The target is a DUF6922 domain-containing protein from Actinomycetota.

Target sequence: MKSDSIRAKAIGAGMVPKTIPAGLQPILWSKSIHNIDIKKDKIYIIHQVLSYGSMDDIRLLSRLYSRDEIISIFKNYPKRIYTRPVFLYLRDFLLKIGPVLDEKDYVKNIARPSK

Starting minibinder sequence: MSEEVKKLLEKGKELLLGNDKLKKEFEEVVENSKDDKLISAALDMLILYAALKGDNKAKKKYKKKAEKYPRDEEILEYLYQIPIAVGREEEKKQ

Predicted structure:
Amino acid sequence: MKSDSIRAKAIGAGMVPKTIPAGLQPILWSKSIHNIDIKKDKIYIIHQVLSYGSMDDIRLLSRLYSRDEIISIFKNYPKRIYTRPVFLYLRDFLLKIGPVLDEKDYVKNIARPSK
Amino acid sequence: MSEEVKKLLEKGKELLLGNDKLKKEFEEVVENSKDDKLISAALDMLILYAALKGDNKAKKKYKKKAEKYPRDEEILEYLYQIPIAVGREEEKKQ
Repeated sequence: MKSDSIRAKAIGAGMVPKTIPAGLQPILWSKSIHNIDIKKDKIYIIHQVLSYGSMDDIRLLSRLYSRDEIISIFKNYPKRIYTRPVFLYLRDFLLKIGPVLDEKDYVKNIARPSK
Repeated sequence: MSEEVKKLLEKGKELLLGNDKLKKEFEEVVENSKDDKLISAALDMLILYAALKGDNKAKKKYKKKAEKYPRDEEILEYLYQIPIAVGREEEKKQ
């Protein structure tokens, strides 16, 4: 029986270009692609793509980072930028992490004190 | 992807936006359909609906049923668009 680790080892990790595909710029609006570093800005890039990206953007993200790395960043560095439906989909369907993750650490505040 | 699945996913968007009456229609698909892809899509919508309601018992029940039906990659990719659209519409209300 073939192991998924062989596939991850051979193809995805660490062999991508040093620059970020230009197609991602529209969802990386806080920084110019020319000022973004794949290694230093990993947390920002992963969260922006998971929260706002299309399926094509997520495919590009997978070329930059392994699945295990994406899951690790999502789990260990939560950001409160997601809508609730998107967070629940990511946790339960796409990343398959399960209920250990608390939505309060990921979902934007719905109840704002100001009008 | 079939027209029937597309219609179900559009109703799934309305279900997730709060039209709770539609829950019965998805449960009827699960019980009565002969189309395993349609059943799988309906269960995925019910799982996400239960998660949104905080109903962990219902979520676990639907997830267990869903194990019987292999997921279709094309439908899963289309399904991704639904929570994005629902989240966007919910933001417009605030």

Every structure and outcome here is a computed prediction, and none has been measured.

Trial 1 puts aspartate in place of Glu91, in the binder's fifth helix. The glutamate rests against the target's Thr83 and forms a salt bridge with its Lys108. The mutation is predicted to compromise affinity, and the starting design remains the parent sequence. The variant has no reliable modelled pose, so its contacts cannot be read. Aspartate keeps the charge but is one carbon shorter, which may leave the lysine out of reach.

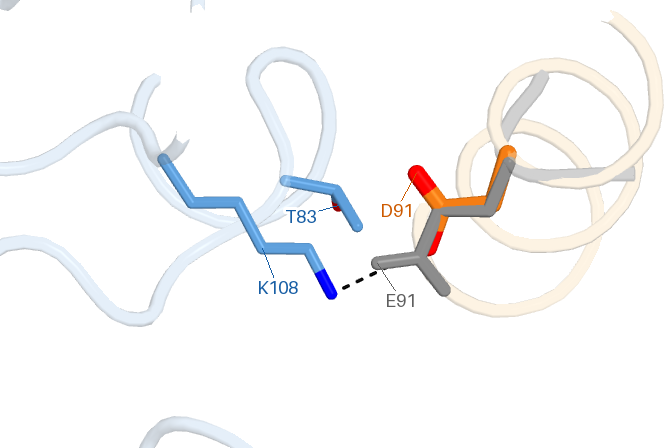
Aspartate in place of Glu91 near target Thr83 and Lys108, with the old side chain gray, the new one orange and target residues blue. Only one of the repeated predictions is pictured each time, with dashes for its possible hydrogen bonds; only those that persist from model to model count as bonds in the text.

Trial 2 makes two edits in the same helix: phenylalanine in place of Tyr80 and lysine in place of Ile84. The tyrosine lies against target Ser54, Met55, Ile58 and Tyr89 and hydrogen-bonds to the backbone of Leu50 and Gly53, while the isoleucine only grazes target Gly53 and Val86. Modelled in complex with the target, the variant is seemingly a stronger binder, and it becomes the parent sequence. Phe80 gives up the hydrogen bonds but keeps the packing. Lys84 packs against target Val86 and hydrogen-bonds to the backbone of Tyr52 and Gly53. The lysine's amine plausibly takes over the polar work of the lost hydroxyl, though neither edit can be credited alone.

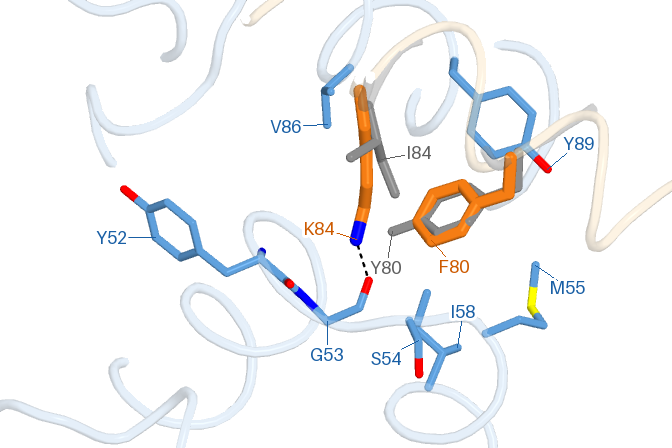
Phenylalanine in place of Tyr80 and lysine in place of Ile84, with target Tyr52, Gly53, Met55, Ile58, Val86 and Tyr89.

Trial 3 puts valine in place of Ile47, which touches target Phe93 from the binder's third helix, and glycine in place of Glu91, the partner of target Thr83 and Lys108. Once both are in the sequence, affinity is expected to be lower. Val47 still reaches Phe93, but Gly91 holds no lasting contact, and binder Glu90 leaves target Pro85. The missing salt bridge is a likely cause, consistent with trial 1, and glycine may also loosen the helix.

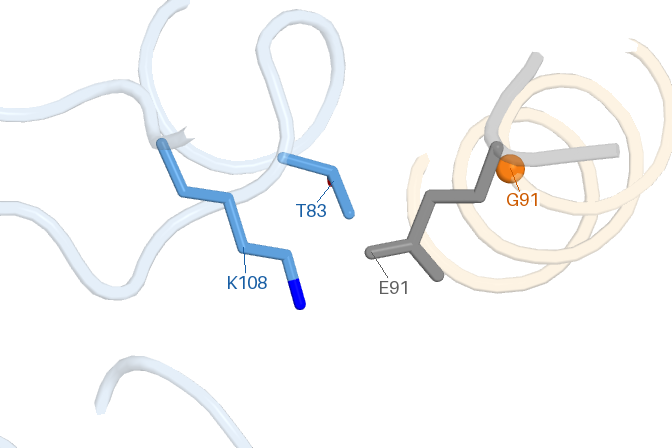
Glycine in place of Glu91, with target Thr83 and Lys108.

Trial 4 puts isoleucine in place of Asp44 and valine in place of Leu48, both in the third helix. Each old residue touches target Phe93, and the leucine also meets Tyr89. Computationally, the variant binds comparably to the parent sequence, which is retained. Ile44 stays on Phe93, whereas Val48 keeps only Tyr89. Binder Leu76 gains contact with Phe93 as Ile47, Leu79 and Glu90 lose contacts, so the packing seems to be reshuffled without net benefit.

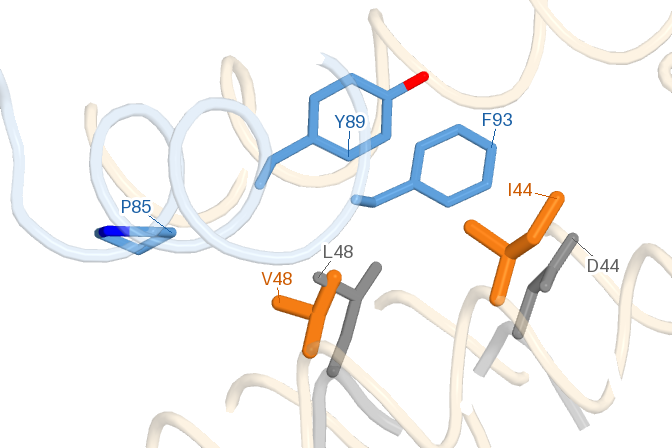
Isoleucine in place of Asp44 and valine in place of Leu48, with target Pro85, Tyr89 and Phe93.

Trial 5 puts glutamate in place of the binder's Lys84, which hydrogen-bonds to the backbone of target Tyr52 and Gly53 and lies against its Val86. This edit is predicted to weaken binding. Glu84 merely brushes those three residues, and binder Ala51 loses target Leu88. Backbone carbonyls need a hydrogen-bond donor, and a carboxylate cannot serve as one, which probably explains the loss.

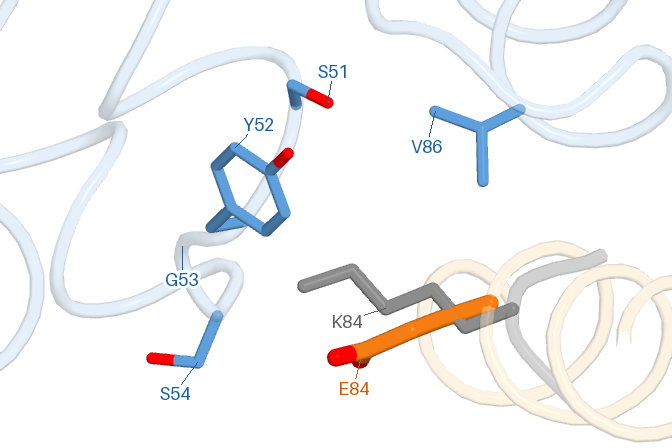
Glutamate in place of Lys84, with target Tyr52, Gly53 and Val86.

Trial 6 puts tyrosine in place of Asp44, beside target Phe93, and isoleucine in place of Leu52. This third-helix leucine contacts target Arg84, Pro85 and Leu88, and its backbone hydrogen-bonds to Arg84. The pair is predicted to boost affinity greatly, and both edits enter the parent sequence. Tyr44 sits against Phe93, and Ile52 keeps the hydrogen bond and the packing with Pro85 and Leu88. Binder Leu48 moves from target Tyr89 and Phe93 to Leu88, while binder Arg71 gains a hydrogen bond to the Phe93 backbone and the Leu76 backbone gains one to Tyr89. The binder may be seated better along this hydrophobic target helix, but the two edits' shares are unknown.

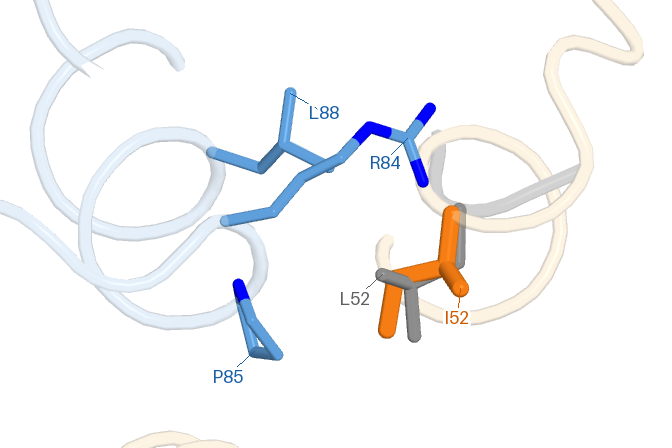
Isoleucine in place of Leu52, with target Arg84, Pro85 and Leu88.

Trial 7 puts phenylalanine in place of Leu79 and aspartate in place of Glu90, both in the fifth helix. The leucine touches target Tyr89, and the glutamate hardly reaches Pro85. In the modelled complex the variant appears to be a weaker binder. Phe79 contacts both Tyr89 and Phe93, binder Leu48 regains Phe93, and Asp90 stays marginal. These contacts do not explain the decline, and show that touching more of the target need not help.

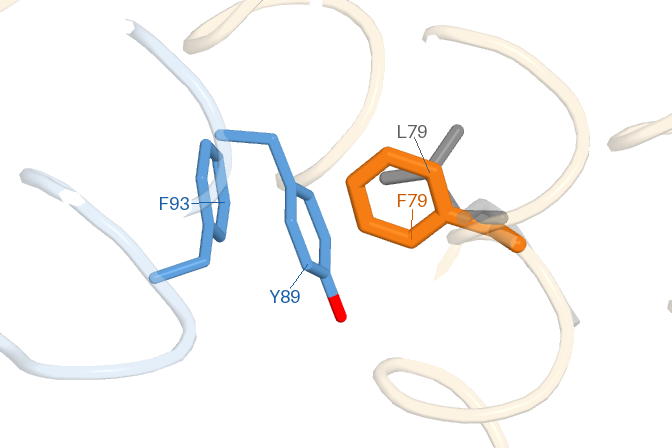
Phenylalanine in place of Leu79, with target Tyr89 and Phe93.

Trial 8 puts glutamate in place of Arg71, in a binder loop. The arginine hydrogen-bonds to the backbone of target Phe93 and lies against the similarly charged Lys96. With this edit, affinity is expected to be essentially unchanged, and the arginine stays. Glu71 trades the hydrogen bond for a salt bridge with Lys96. The two may cancel, or a charge pair on a loop may simply be worth little.

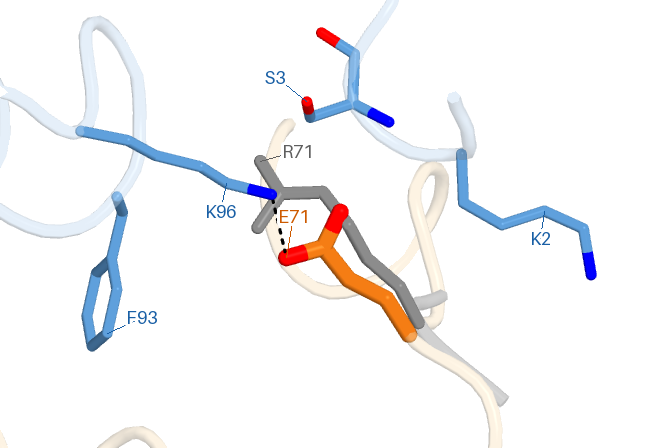
Glutamate in place of Arg71, with target Phe93 and Lys96.

Trial 9 puts phenylalanine in place of the binder's Tyr44, which packs against target Phe93. Computationally, the variant binds less favorably than the parent sequence. Although only a hydroxyl is removed, Phe44 scarcely meets Phe93. The tyrosine had no hydrogen bond to the target, so the reason is unclear.

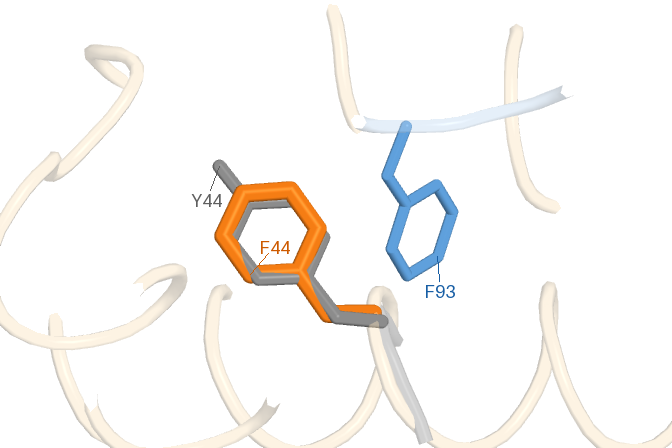
Phenylalanine in place of Tyr44, with target Phe93.

Trial 10 puts arginine in place of Leu48, which contacts target Leu88, and histidine in place of Phe80, which sits among target Ser54, Met55, Ile58, Tyr89 and Leu90. Together these binder edits are predicted to weaken binding severely. No dependable pose emerges. Each puts a polar group against a largely hydrophobic surface, where shedding water is costly, so either or both could be responsible.

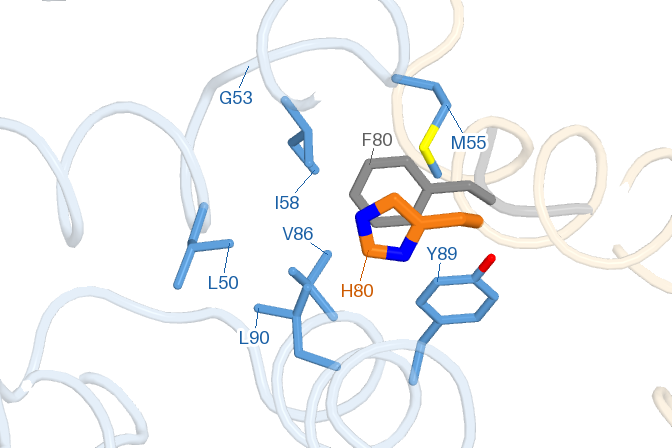
Histidine in place of Phe80, laid onto the parent sequence's pose, with target Met55, Ile58, Tyr89 and Leu90.

Trial 11 puts tyrosine in place of Ala51 in the third helix and methionine in place of the binder's Val86 in the fifth. The alanine touches target Leu88 and makes a backbone hydrogen bond to Arg84, and the valine touches target Pro85. The mutations are predicted to compromise affinity heavily. Met86 keeps Pro85, and Tyr51 packs against Leu88 and Arg91, hydrogen-bonding to the latter. However, binder residues 51 and 52 both lose their hydrogen bonds to Arg84, and Leu48 and Ile52 come off Leu88. The large ring may prop the helices apart, although the methionine is not tested separately.

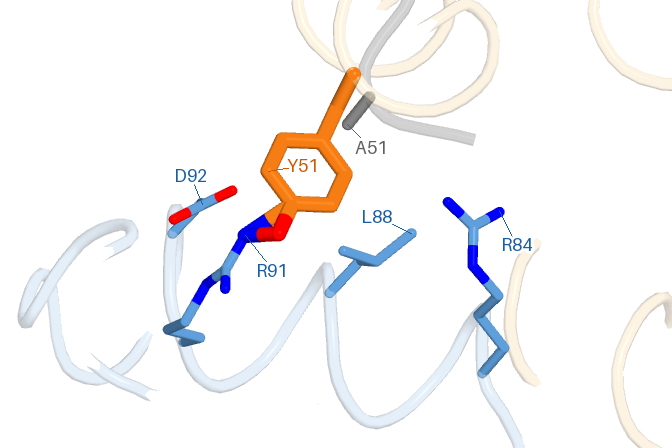
Tyrosine in place of Ala51, with target Arg84, Leu88, Arg91 and Asp92.

Trial 12 puts valine in place of Tyr44, next to target Phe93, and glutamine in place of Glu77, a fifth-helix residue that touches target Met55 and forms a salt bridge with Arg59. The modelled variant is seemingly a weaker binder. Val44 contacts Tyr89 and Phe93, and Gln77 keeps Met55 but loses the salt bridge. Binder Phe80 also slips off Met55, and Ile52 off Leu88. Removing the charge is a plausible cause, but the valine may contribute.

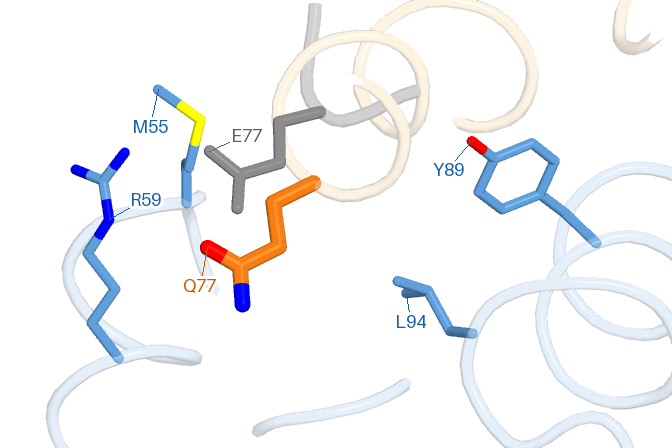
Glutamine in place of Glu77, with target Met55 and Arg59.

Trial 13 puts alanine in place of Pro83, which lies within the binder's fifth helix and touches target Pro85 and Tyr89. Once alanine is in the sequence, affinity is expected to be higher, and the edit passes into the parent sequence. Ala83 touches only Pro85. Binder Leu48 gains target Phe93 and Lys59 packs against Asp92, while Ala51 loses its hydrogen bond to Arg84 and Phe80 loses Leu90. With contacts both won and lost, the benefit may come from the helix itself: proline lacks the amide hydrogen a regular helix needs, and alanine restores it.

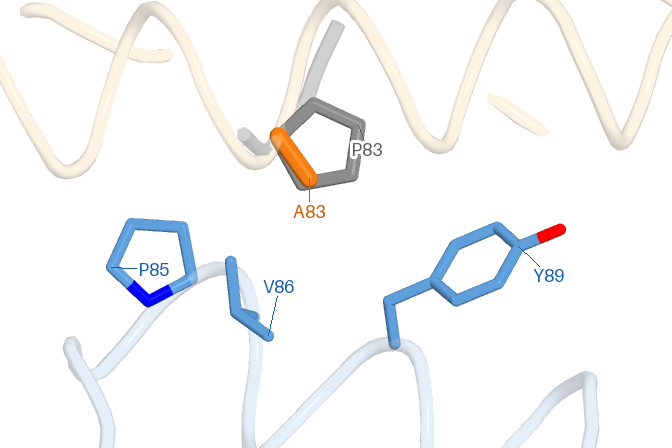
Alanine in place of Pro83, with target Pro85, Val86 and Tyr89.

Trial 14 puts phenylalanine in place of Ala51 and tryptophan in place of Ile52. Both old residues touch target Leu88, and the isoleucine's backbone hydrogen-bonds to Arg84. Computationally, this variant binds far less favorably than the parent sequence. Phe51 reaches Leu88 and Asp92, while Trp52 lies on Arg84 and Pro85 without the hydrogen bond or the Leu88 contact. As in trial 11, bulk at this end of the third helix probably prevents a close approach.

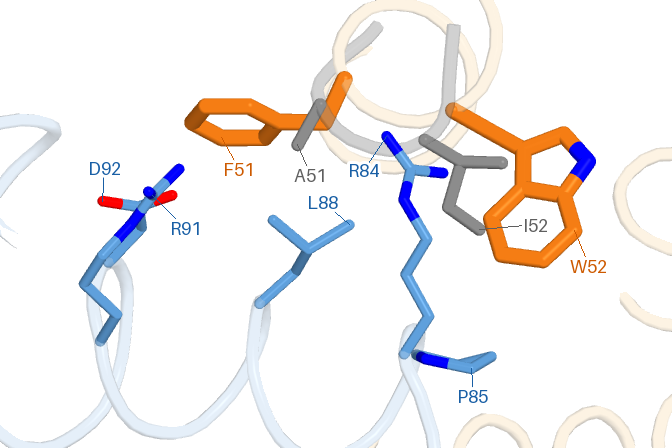
Phenylalanine in place of Ala51 and tryptophan in place of Ile52, with target Arg84, Pro85, Leu88 and Asp92.

Trial 15 puts glutamate in place of Leu76 and tyrosine in place of Phe80, both in the fifth helix. The leucine contacts target Phe93 and makes a backbone hydrogen bond to Tyr89, and the phenylalanine packs against target Ser54, Met55, Ile58 and Tyr89. These edits are predicted to weaken binding. Tyr80 keeps that packing and recovers its hydrogen bonds to the backbone of Leu50 and Gly53. Glu76 keeps the bond to Tyr89 but leaves Phe93, as do binder Leu48 and Arg71. A charge beside Phe93 may disrupt the hydrophobic cluster, though tyrosine could share the blame, since it also appeared on the weaker side of trial 2.

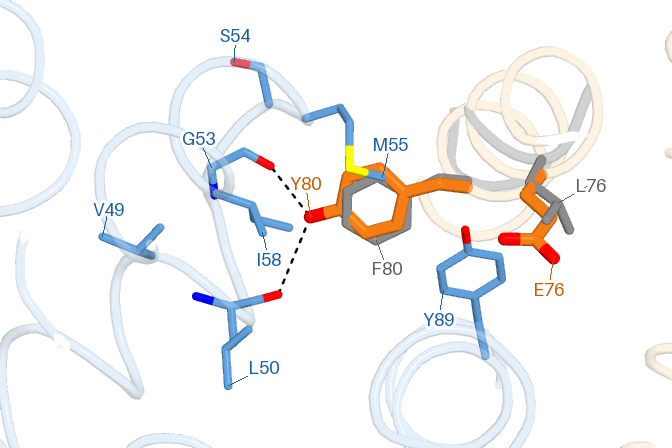
Glutamate in place of Leu76 and tyrosine in place of Phe80, with target Leu50, Gly53, Met55, Ile58 and Tyr89.

Trial 16 puts lysine in place of Ile52, which engages target Arg84 and Leu88, and methionine in place of Gln94, the binder's terminal residue, which skims target Ile110. The mutations are predicted to spare affinity, and the parent sequence stands. Lys52 keeps the backbone hydrogen bond and the Leu88 contact despite its like charge near Arg84, and Met94 lies against target Asn109, Ile110 and Ala111. Lysine's hydrocarbon stem may stand in for isoleucine, or the methionine may offset a loss.

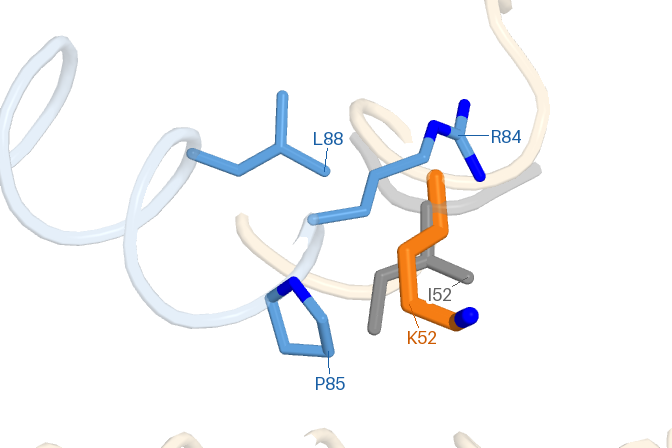
Lysine in place of Ile52, with target Arg84, Pro85 and Leu88.

Trial 17 puts methionine in place of the binder's Tyr44, the neighbour of target Phe93. The modelled variant seems no different as a binder, and the tyrosine is kept. Met44 still packs against Phe93, although binder Arg71 loses its hydrogen bond there. Neither a ring nor a hydroxyl appears essential at position 44.

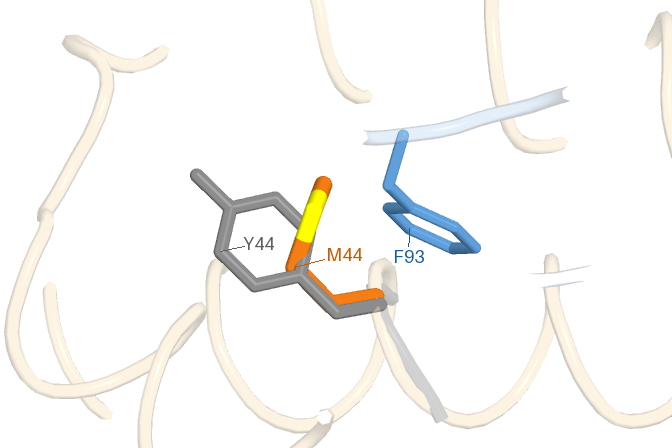
Methionine in place of Tyr44, with target Phe93.

Trial 18 puts alanine in place of Tyr44 and lysine in place of Arg71. The tyrosine rests on target Phe93, and the arginine hydrogen-bonds to that residue's backbone near Lys96. With both in the sequence, affinity is expected to be about the same, and neither is carried forward. Ala44 makes only glancing contact, and Lys71 makes none that persists. Both contacts therefore look dispensable, so lost packing alone is unlikely to explain trial 9.

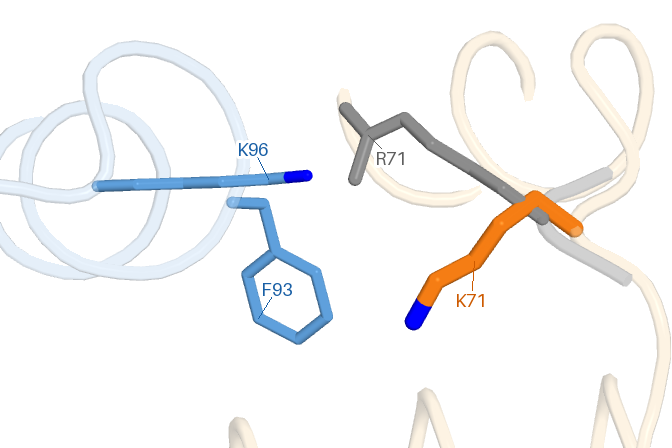
Lysine in place of Arg71, with target Phe93 and Lys96.

Trial 19 puts isoleucine in place of Arg71, which hydrogen-bonds to the backbone of target Phe93, and phenylalanine in place of Leu76, which engages target Tyr89 and Phe93. Computationally, the variant binds on a par with the parent sequence, which is retained. Ile71 has no stable contact. Phe76 keeps the backbone hydrogen bond and spreads across target Met55, Tyr89, Phe93 and Leu94, and binder Glu73 gains a salt bridge with Arg59. Position 76 seems to have room for a larger hydrophobic group, though this pairing brings no net gain.

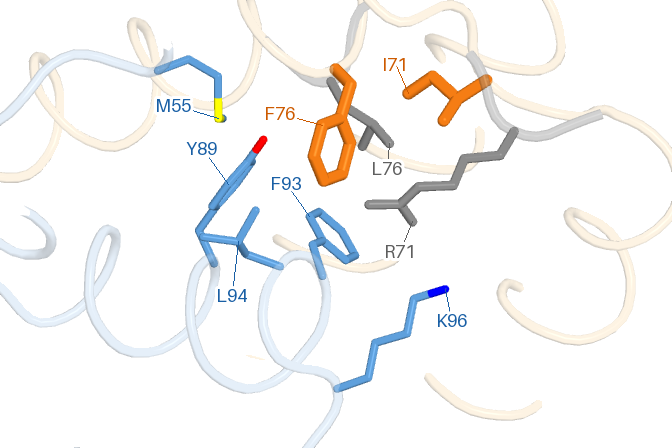
Isoleucine in place of Arg71 and phenylalanine in place of Leu76, with target Met55, Tyr89, Phe93, Leu94 and Lys96.

The best design overall comes from trial 13 and carries Tyr44, Ile52, Phe80, Ala83 and Lys84. It has a confidently modelled interface and is predicted to bind far better than the starting design.

Final sequence: MSEEVKKLLEKGKELLLGNDKLKKEFEEVVENSKDDKLISAALYMLILYAAIKGDNKAKKKYKKKAEKYPRDEEILEYLFQIAKAVGREEEKKQ

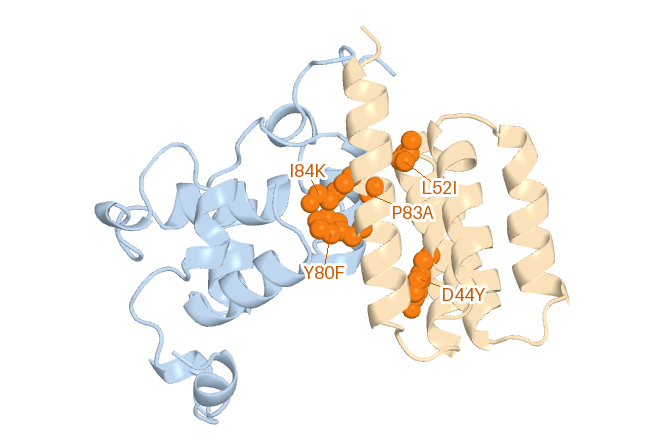
The whole final complex, with the target pale blue, the binder pale orange and the side chains that differ from the start as orange spheres.

The predictions favor a binder whose third and fifth helices cover the target's Pro85, Leu88, Tyr89 and Phe93 with hydrophobic side chains, using Ile47, Leu48, Ile52, Leu76 and Leu79. Binder Phe80 extends this surface to target Met55 and Ile58. Position 51 does best when small, and position 83 prefers alanine to proline. Around this core, the models favor a donor such as binder Lys84 for the backbone of target Tyr52 and Gly53, and glutamates at binder positions 77 and 91 for target Arg59 and Lys108. Binder position 71 is permissive, while position 44 accepts tyrosine, methionine or alanine but fares worse with phenylalanine.

The predictions argue against an acid at binder position 84 and against shortening Glu91. On the less certain evidence of paired edits, they also disfavor large rings at positions 51 and 52, charged or polar replacements at 48, 76 and 80, and neutralizing Glu77.